Nanobody edits against the UPF0102 protein A2Y22_02445

A phenylalanine projects from a loop of the Eubacteriales UPF0102 protein A2Y22_02445, and the starting nanobody gathers around its ring. A strand, a helix and a second loop complete the site. The structures described here and the effect of every edit are computed, not measured.

Target sequence: MNKRKIGGEAEEVAAKYLESKGYKIVEKNYNCSFGEIDIIARKDGFFIFIEVKYRRDLSYGYPVEAVTYSKQKVIRKVATLYIKHKNLIFEKNFRFDVVGILGELEFPTISLIENAF

Starting nanobody: QVQLQESGGGTVQPGGSLKLSCSAAPELTSGINRMGWFRQAPGQEREFVAGIFADSPYTYYADSVKGRFTISRDNAMNAVYLQMNSVKAEDTAVYYCAAKVLKIGSKTYTVSRYWGQGTQVTVSS

Predicted complex (target, then binder):
């Protein structure tokens, strides 16, 4: 297991925030040989694959990182496998969201970018 | 320059109730991502009490106040409130309003943190 304790806490914060926004969490930390998806959820007829990005320190102001093209490709590949493995090929609405969590996890800022890629 | 202003502090009996308010300056309100309350008792570090997001009903509480305190806000995040019920001697502290303002550009973002000056709450019999 290579997941950091802080990364797991950030994902739990993201999950609770998403639930408060009407997301129904289906699965967390889906893994396969190609990579992982942090959160999978449903909302408004969509299956939604969610990347959680956490930054603790913003002393100099970071650019808002879009998920890199390389990471996007990995996430899309893992999502494709998930869809096949869960027999979801007939579902019509899939979407990729990003949750950004910034600062101390006891009092973070959170941003949600729907349809991020 | 006063950007967050607390009110409502005072003396309250154990088991009693008190409601704190925090007003945000108009120039802050459009960018507020999160507001909350911290407190600092004499000889202690400032500790988180409760928080609320501007764009969600999600509230979060320190374990020491769960079930007794309720945070709420107005729709525009012009004000945030802390309803303190069933207060205990350990709740005696200066209570600080806090806000985080998040600005997201295409390649950059900034987070600014603001504190109020604090309001004293004293629980005494």
């Amino acid at each position: 297991m290579n997941k950091r304790k802080i990364g797991g806490e950030a994902e739990e914060v993201a999950a609770k925030y998403l639930e408060s926004k009407g997301y129904k969490i289906v699965e967390k930390n889906y893994n396969c040989s190609f990579g992982e998806i942090d959160i999978i959820a449903r909302k408004d007829g969509f299956f939604i694959f969610i990347e959680v990005k956490y930054r603790r320190d913003l002393s100099y102001g970071y650019p808002v990182e879009a998920v890199t093209y390389s990471k996007q490709k990995v996430i899309r590949k893992v999502a494709t496998l998930y869809i096949k493995h869960k027999n979801l090929i007939f579902e019509k609405n899939f979407r990729f969201d990003v949750v950004g969590i910034l600062g101390e996890l006891e009092f973070p800022t959170i941003s949600l970018i729907e349809n991020a890629f | 320059q006063v950007q967050l202003q607390e009110s409502g502090g005072g003396t309250v009996q154990p088991g009693g109730s008190l409601k704190l308010s925090c007003s945000a300056a108009p120039e802050l309100t459009s960018g507020i991502n999160r507001m909350g309350w911290f407190r600092q008792a004499p000889g202690q570090e400032r500790e988180f009490v409760a928080g609320i997001f501007a764009d969600s009903p999600y509230t979060y509480y320190a374990d020491s106040v769960k079930g007794r305190f309720t945070i709420s806000r107005d729709n525009a995040m012009n004000a945030v409130y802390l309803q303190m019920n069933s207060v205990k001697a350990e709740d005696t502290a200066v209570y600080y309003c806090a806000a985080k303002v998040l600005k997201i550009g295409s390649k950059t973002y900034t987070v600014s943190r603001y504190w109020g000056q604090g309001t004293q709450v004293t629980v005494s019999s």

That phenylalanine is target Phe107. Numbering runs sequentially along each chain, with no antibody scheme. Edits are always in the nanobody, and the residues they contact belong to the target. Each variant is compared with the reference, the best design up to that point.

1. Ile104Thr and Tyr109Gly alter CDR3. Ile104 rests on target Val64, while Tyr109 pairs backbones with Tyr62 and lies against Tyr62, Pro63, Val64 and Leu102. Predicted affinity falls sharply, so the starting design remains the reference. No reliable pose emerges. Both edits remove nonpolar surface, a plausible cost, but their effects cannot be separated.

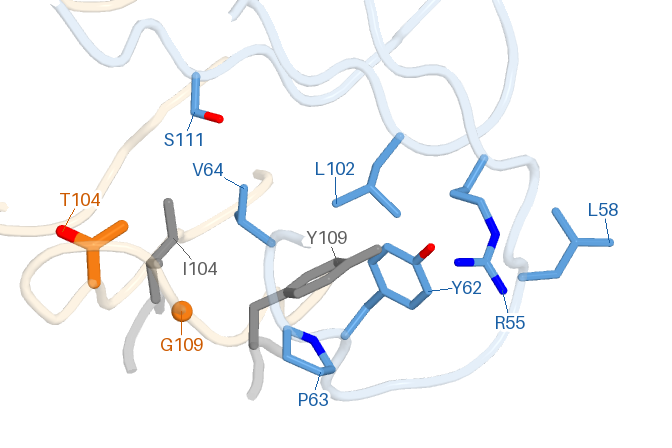
Tyr109Gly and Ile104Thr near target Tyr62, Pro63 and Val64, with old side chains gray, new ones orange and target residues blue. Only one of the repeated predictions is pictured each time, with dashes for its possible hydrogen bonds; only those that persist from model to model count as bonds in the text.

2. Asp55Thr in CDR2 joins Gly105Gln, Ser106Ala and Tyr109Phe in CDR3. Asp55 hydrogen-bonds to target Tyr17 and forms a salt bridge with Lys21, positions 105 and 106 graze Val64, and Tyr109 lies along the Tyr62 loop. The model says the interface weakens greatly, and the edits are dropped. The binder's placement is uncertain. Threonine cannot supply the salt bridge, though any of these edits could contribute.

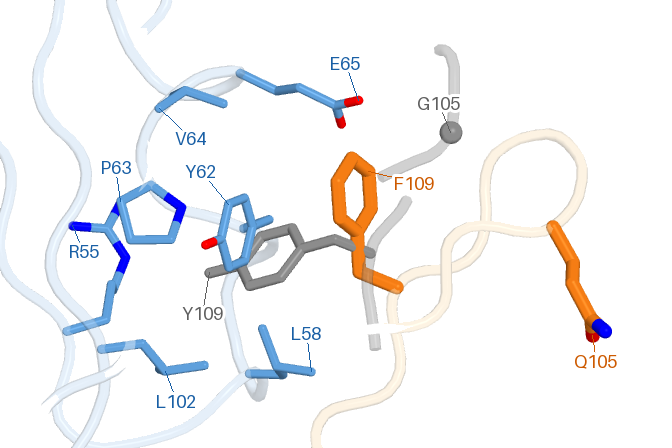
Tyr109Phe and Gly105Gln near target Tyr62, Pro63 and Val64.

3. Phe53Lys and Tyr109Trp replace the CDR2 ring that touches target Tyr17 and Ile110 and the CDR3 ring beside Tyr62. Predicted binding deteriorates badly, and the reference stands. There is no trustworthy pose to inspect. A charge against nonpolar Ile110 may be costly, as may the bulk of tryptophan.

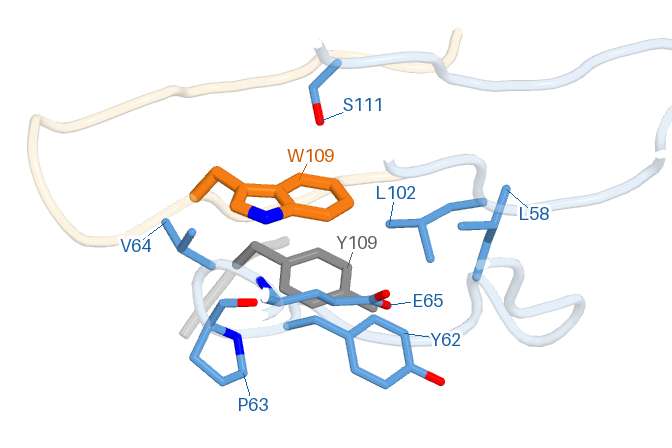
Tyr109Trp near target Tyr62, Val64 and Leu102.

4. Arg34Asn shortens a CDR1 side chain that lies against target Phe107 and Pro108. With this edit in place, the binder is predicted to outbind the reference by a wide margin, and it becomes the new reference. Asn34 keeps the Phe107 contact and hydrogen-bonds to the Pro108 backbone, while binder Tyr60 settles against both residues. A short amide probably lets the loop sit closer while satisfying its backbone.

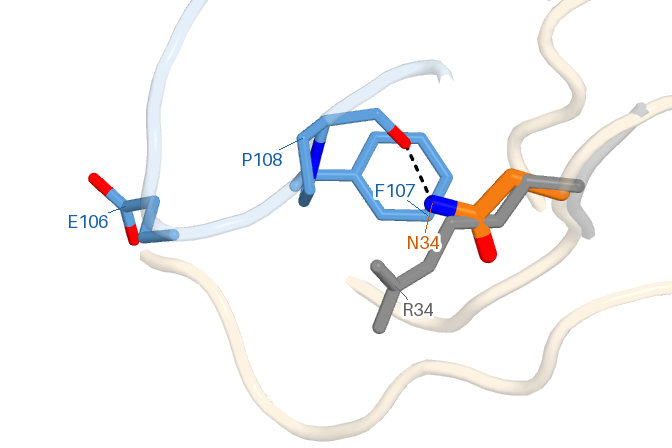
Arg34Asn beside target Glu106, Phe107 and Pro108.

5. Tyr109Arg and Arg113Gln change CDR3. Tyr109 pairs backbones with target Tyr62 and touches Val64 and Leu102, and Arg113 forms a salt bridge with Glu104. The binder with both edits outbinds the reference in the prediction and replaces it. Arg109 loses the backbone pairing but stays against Tyr62 and forms a salt bridge with Glu65, while Gln113 meets Phe107. Either new contact could account for the gain, and position 109 evidently need not be aromatic.

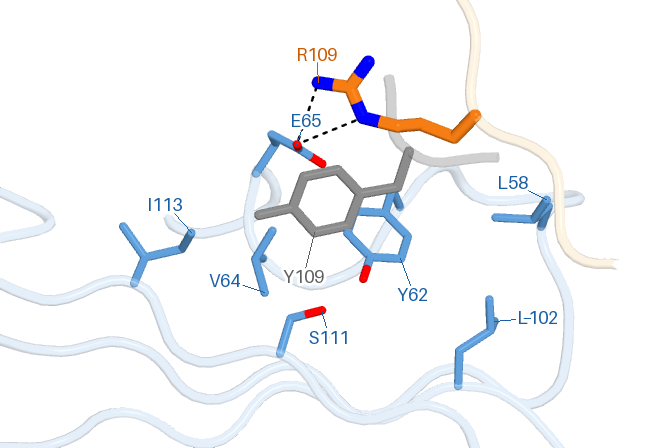
Tyr109Arg near target Tyr62, Val64 and Glu65.

6. Tyr60Ser removes a CDR2 ring whose side chain now hydrogen-bonds to the backbone of target Glu106. Predicted affinity is maintained, and the reference is unchanged. Ser60 only brushes Glu106, while binder Phe48 regains contact with Phe107. The tyrosine's bond seems to be dispensable or easily offset.

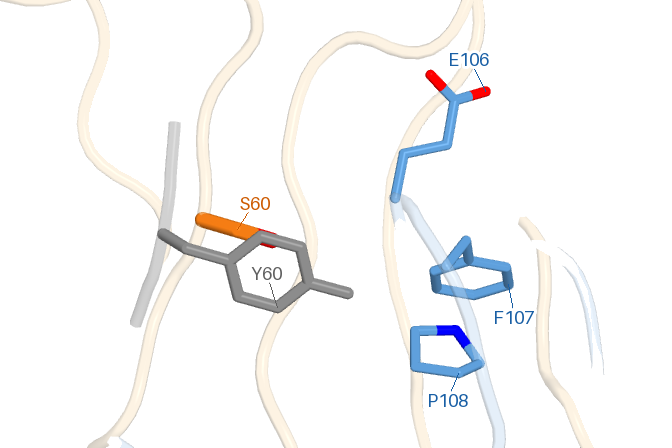
Tyr60Ser beside target Glu106, Phe107 and Pro108.

7. Phe53Tyr adds a hydroxyl to the CDR2 ring now resting on target Pro108 and Ile110. The model says the interface is about as strong as before, so the edit is not kept. Tyr53 touches Tyr17 and Ile110 and hydrogen-bonds to the Pro108 backbone, while binder Tyr60 loses its bond to Glu106. The gains and losses may simply cancel.

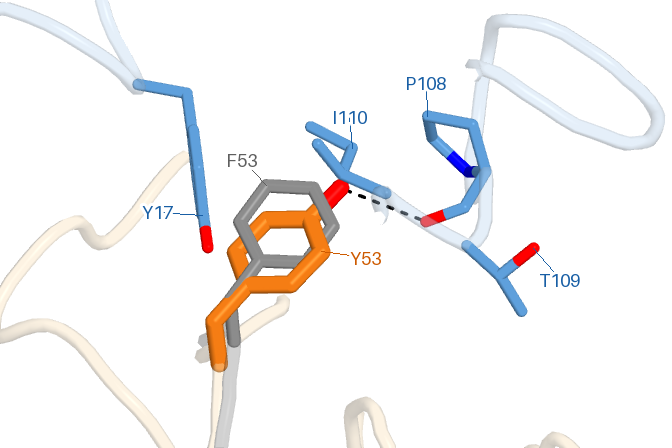
Phe53Tyr among target Tyr17, Pro108 and Ile110.

8. Asn34Gln, Tyr60Arg, Lys100Tyr and Arg109Asp span all three CDRs. Asn34, Tyr60 and Lys100 hydrogen-bond to the backbones of target Pro108, Glu106 and Phe107 respectively, and Arg109 pairs with Glu65. Predicted binding deteriorates, and the set is discarded. Gln34 preserves its contacts, and Arg60 bonds to the Leu105 and Glu106 backbones. Tyr100 packs broadly but loses the bond to Phe107, and Asp109 disengages, perhaps repelled by Glu65. Those two are plausible causes, though neither is isolated.

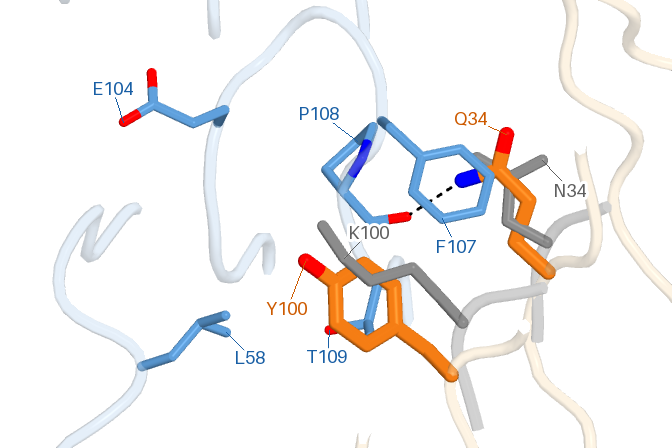
Lys100Tyr and Asn34Gln around target Phe107, Pro108 and Thr109.

9. Phe53Leu changes the CDR2 contact with target Pro108 and Ile110, and Leu102Trp changes a CDR3 contact with Tyr62. With both in place, the binder is expected to underperform the reference, which stays. Leu53 touches Tyr17 and Ile110 but leaves Pro108, and Trp102 lies on Thr109 instead of Tyr62. Leucine may fill the space less well than a ring, or tryptophan may disturb CDR3.

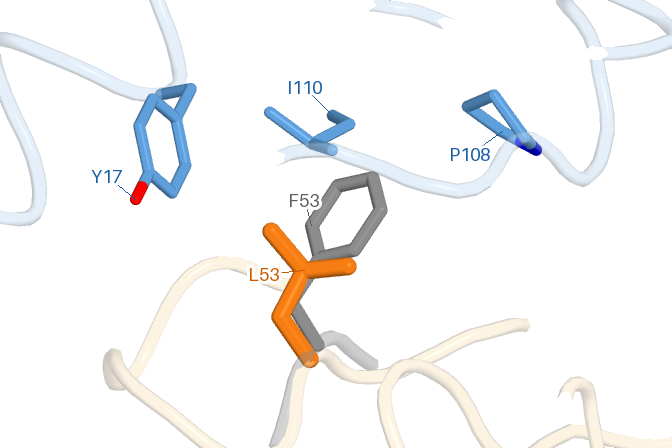
Phe53Leu among target Tyr17, Pro108 and Ile110.

10. Gly36Glu, Asp55Phe, Pro57Ser and Lys100Leu arrive together. Gly36 in CDR1 skims target Phe107, Asp55 bonds to Tyr17 and Lys21, Pro57 rests on Ser20, and Lys100 bonds to the Phe107 backbone. The binder with these edits is predicted to fall far below the reference and is set aside. No dependable pose results. The edits remove polar side-chain bonds at both the helix and the loop and put a charge beside Phe107, so several causes are possible.

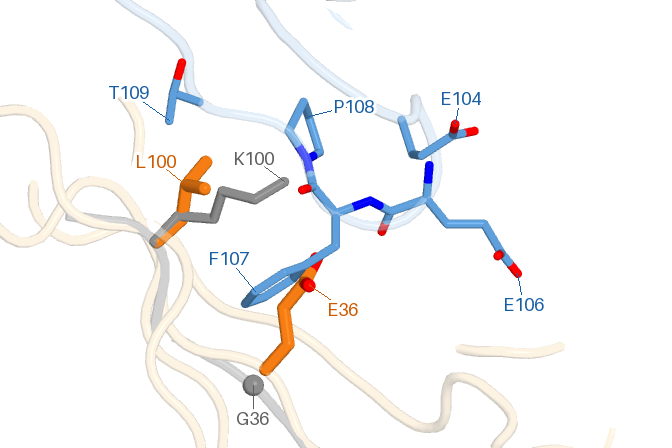
Lys100Leu and Gly36Glu near target Glu106, Phe107 and Thr109, laid onto the reference pose.

11. Gly36Arg adds a long side chain next to target Phe107, and Tyr58Phe removes the hydroxyl from a CDR2 ring lying on Lys16 and Tyr17. Predicted affinity decreases steeply, and neither edit is retained. The complex cannot be placed with confidence. Crowding of Phe107 seems the likelier cause, since the edit at 58 is conservative, but this remains an inference.

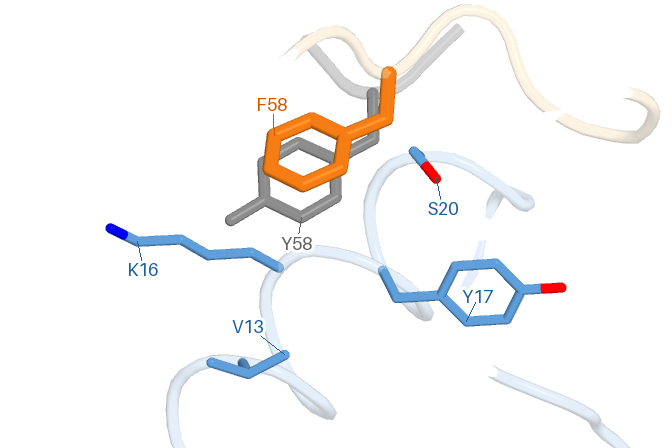
Tyr58Phe beside target Val13, Lys16 and Tyr17.

12. Asn33Thr changes a CDR1 residue that touches target Thr109 and hydrogen-bonds to the Ile110 backbone. The model says the interface weakens, so Asn33 stays. Thr33 keeps the Thr109 contact but loses the hydrogen bond. Its shorter, branched side chain probably cannot reach the strand's backbone as the amide does.

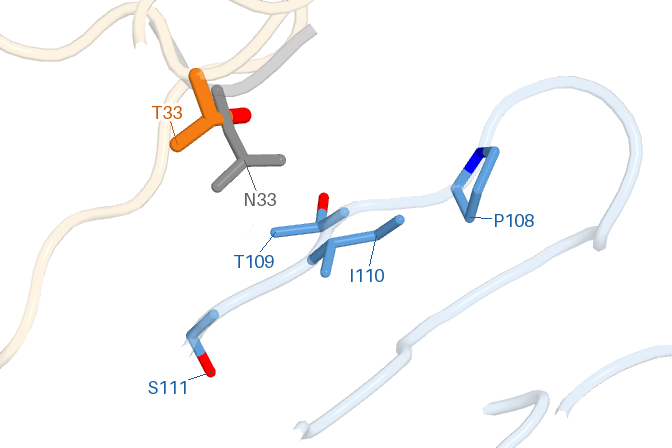
Asn33Thr beside target Thr109 and Ile110.

13. Thr59Ala and Tyr60Arg in CDR2 accompany Ile104Thr and Lys107Gly in CDR3. Tyr60 bonds to the backbone of target Glu106 and Ile104 touches Tyr62, while Thr59 and Lys107 have no stable contact. Predicted binding improves, and this variant becomes the reference. Arg60 bonds to the Leu105 backbone, Gly107 grazes the Tyr62 loop, and Ala59 and Thr104 make no lasting contact. Binder Tyr58 gains Val13, and Arg109 pairs backbones with Tyr62. Glycine may help CDR3 settle, but no edit can be credited alone.

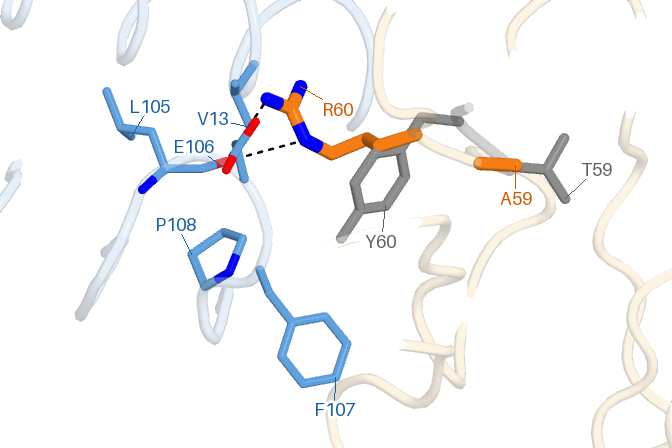
Tyr60Arg and Thr59Ala, with target Val13, Leu105, Glu106 and Phe107.

14. Gly36Trp in CDR1 and Ala98Met in CDR3 enlarge two small residues bordering target Phe107. With them in place, the binder is predicted to underperform the reference severely, and both are rejected. Trp36 contacts Glu106, Phe107 and Pro108, but Met98 makes no steady contact, and binder Asn34 loses Phe107 and its bond to Pro108. The added bulk probably pushes the loop from its seat, in keeping with the other variants that enlarge Gly36.

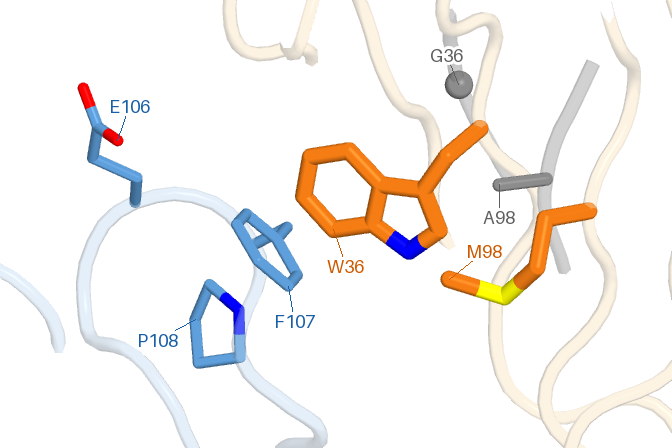
Gly36Trp and Ala98Met around target Glu106, Phe107 and Pro108.

15. Ser56Ile and Arg60Tyr in CDR2 join Ser112Thr and Gln113Arg in CDR3. Ser56 touches target Tyr17 and hydrogen-bonds to Ser20, Arg60 bonds to the Leu105 backbone, Gln113 touches Phe107, and Ser112 has no steady partner. The binder with these edits is predicted to underperform markedly, leaving the reference in place. Tyr60 meets Phe107 and Pro108, Arg113 regains Glu104, and Thr112 stays free. Ile56 touches Tyr17 and Lys21 but loses the Ser20 bond, while binder Pro57 and Tyr58 lose helix contacts. Isoleucine may wedge CDR2 away, although the reversions at 60 and 113 could also matter.

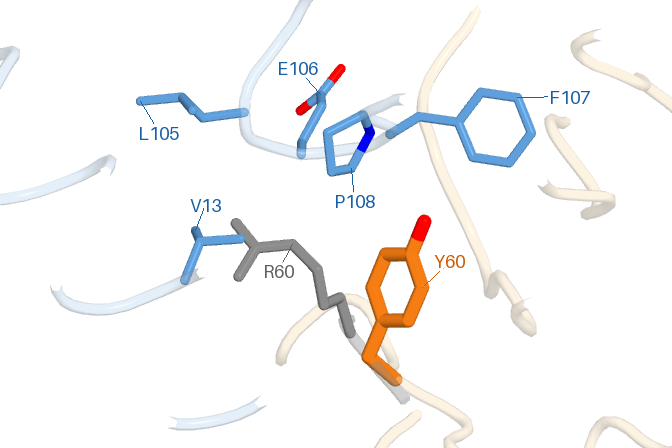
Arg60Tyr near target Leu105, Phe107 and Pro108.

16. Ser56Gly and Tyr58Met alter CDR2, where Ser56 bonds to target Ser20 and Tyr58 covers Val13, Lys16 and Tyr17. Predicted affinity decreases, and the reference holds. Gly56 merely brushes Lys21, and Met58 keeps Lys16 and Tyr17 but loses Val13. Both changes thin the contact with the helix, which probably explains the decline.

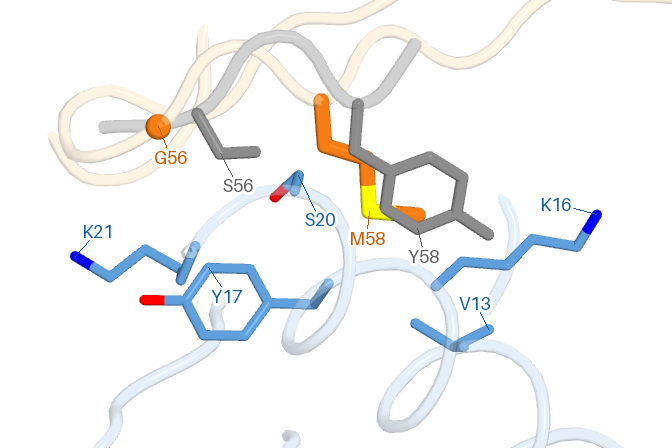
Tyr58Met and Ser56Gly along target Val13, Lys16, Tyr17, Ser20 and Lys21.

17. Leu28Ile changes a CDR1 residue with no steady target contact. The model says the interface is essentially intact, and the edit is not carried forward. Ile28 also stays clear of the target, so a neutral result is unsurprising.

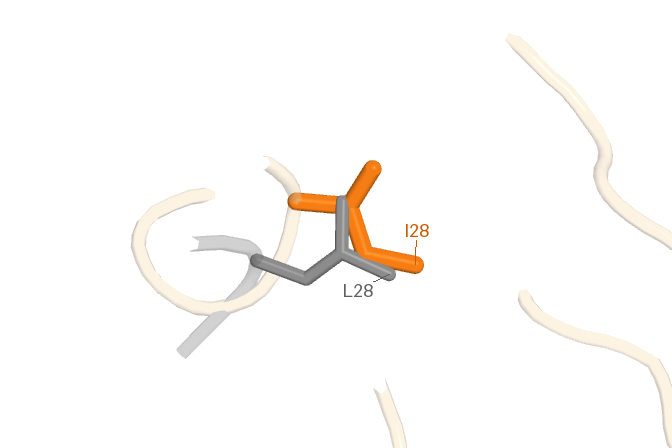
Leu28Ile, with no target residue close enough to be drawn.

The best design is variant 13, which carries Arg34Asn, Thr59Ala, Tyr60Arg, Ile104Thr, Lys107Gly, Tyr109Arg and Arg113Gln. Its interface is confidently modelled, and its predicted binding is far better than that of the start.

Final nanobody: QVQLQESGGGTVQPGGSLKLSCSAAPELTSGINNMGWFRQAPGQEREFVAGIFADSPYARYADSVKGRFTISRDNAMNAVYLQMNSVKAEDTAVYYCAAKVLKTGSGTRTVSQYWGQGTQVTVSS

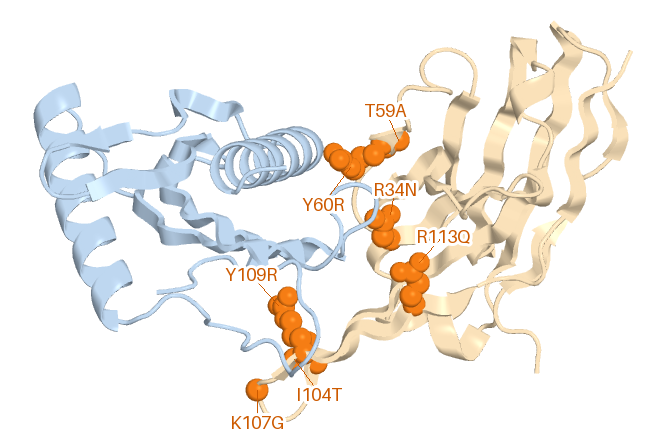
The whole final complex, with the target pale blue, the binder pale orange and side chains that differ from the start as orange spheres.

The predictions favor a close but uncrowded seat for target Phe107, formed by binder Phe38, Phe48, Ala98, Lys100 and Gln113, with Gly36 leaving room. They also favor polar side chains that reach the neighboring target backbone: Asn33 to Ile110, Asn34 to Pro108 and Lys100 to Phe107. The two asparagines have the clearest support, because each position was edited alone.

Along the target helix, the favored designs keep binder Asp55 for Tyr17 and Lys21, a small hydroxyl at 56 for Ser20, and Tyr58 across Val13, Lys16 and Tyr17. Binder position 53 accepts phenylalanine or tyrosine against Ile110, arginine at 109 suits the Tyr62 loop, and position 60 is tolerant. The changes to avoid are bulk at 36 and 98, shortening Asn33 to threonine, an acid at 109 and loss of the polar bonds at 55, 56 and 100, though most of these cautions rest on combined edits.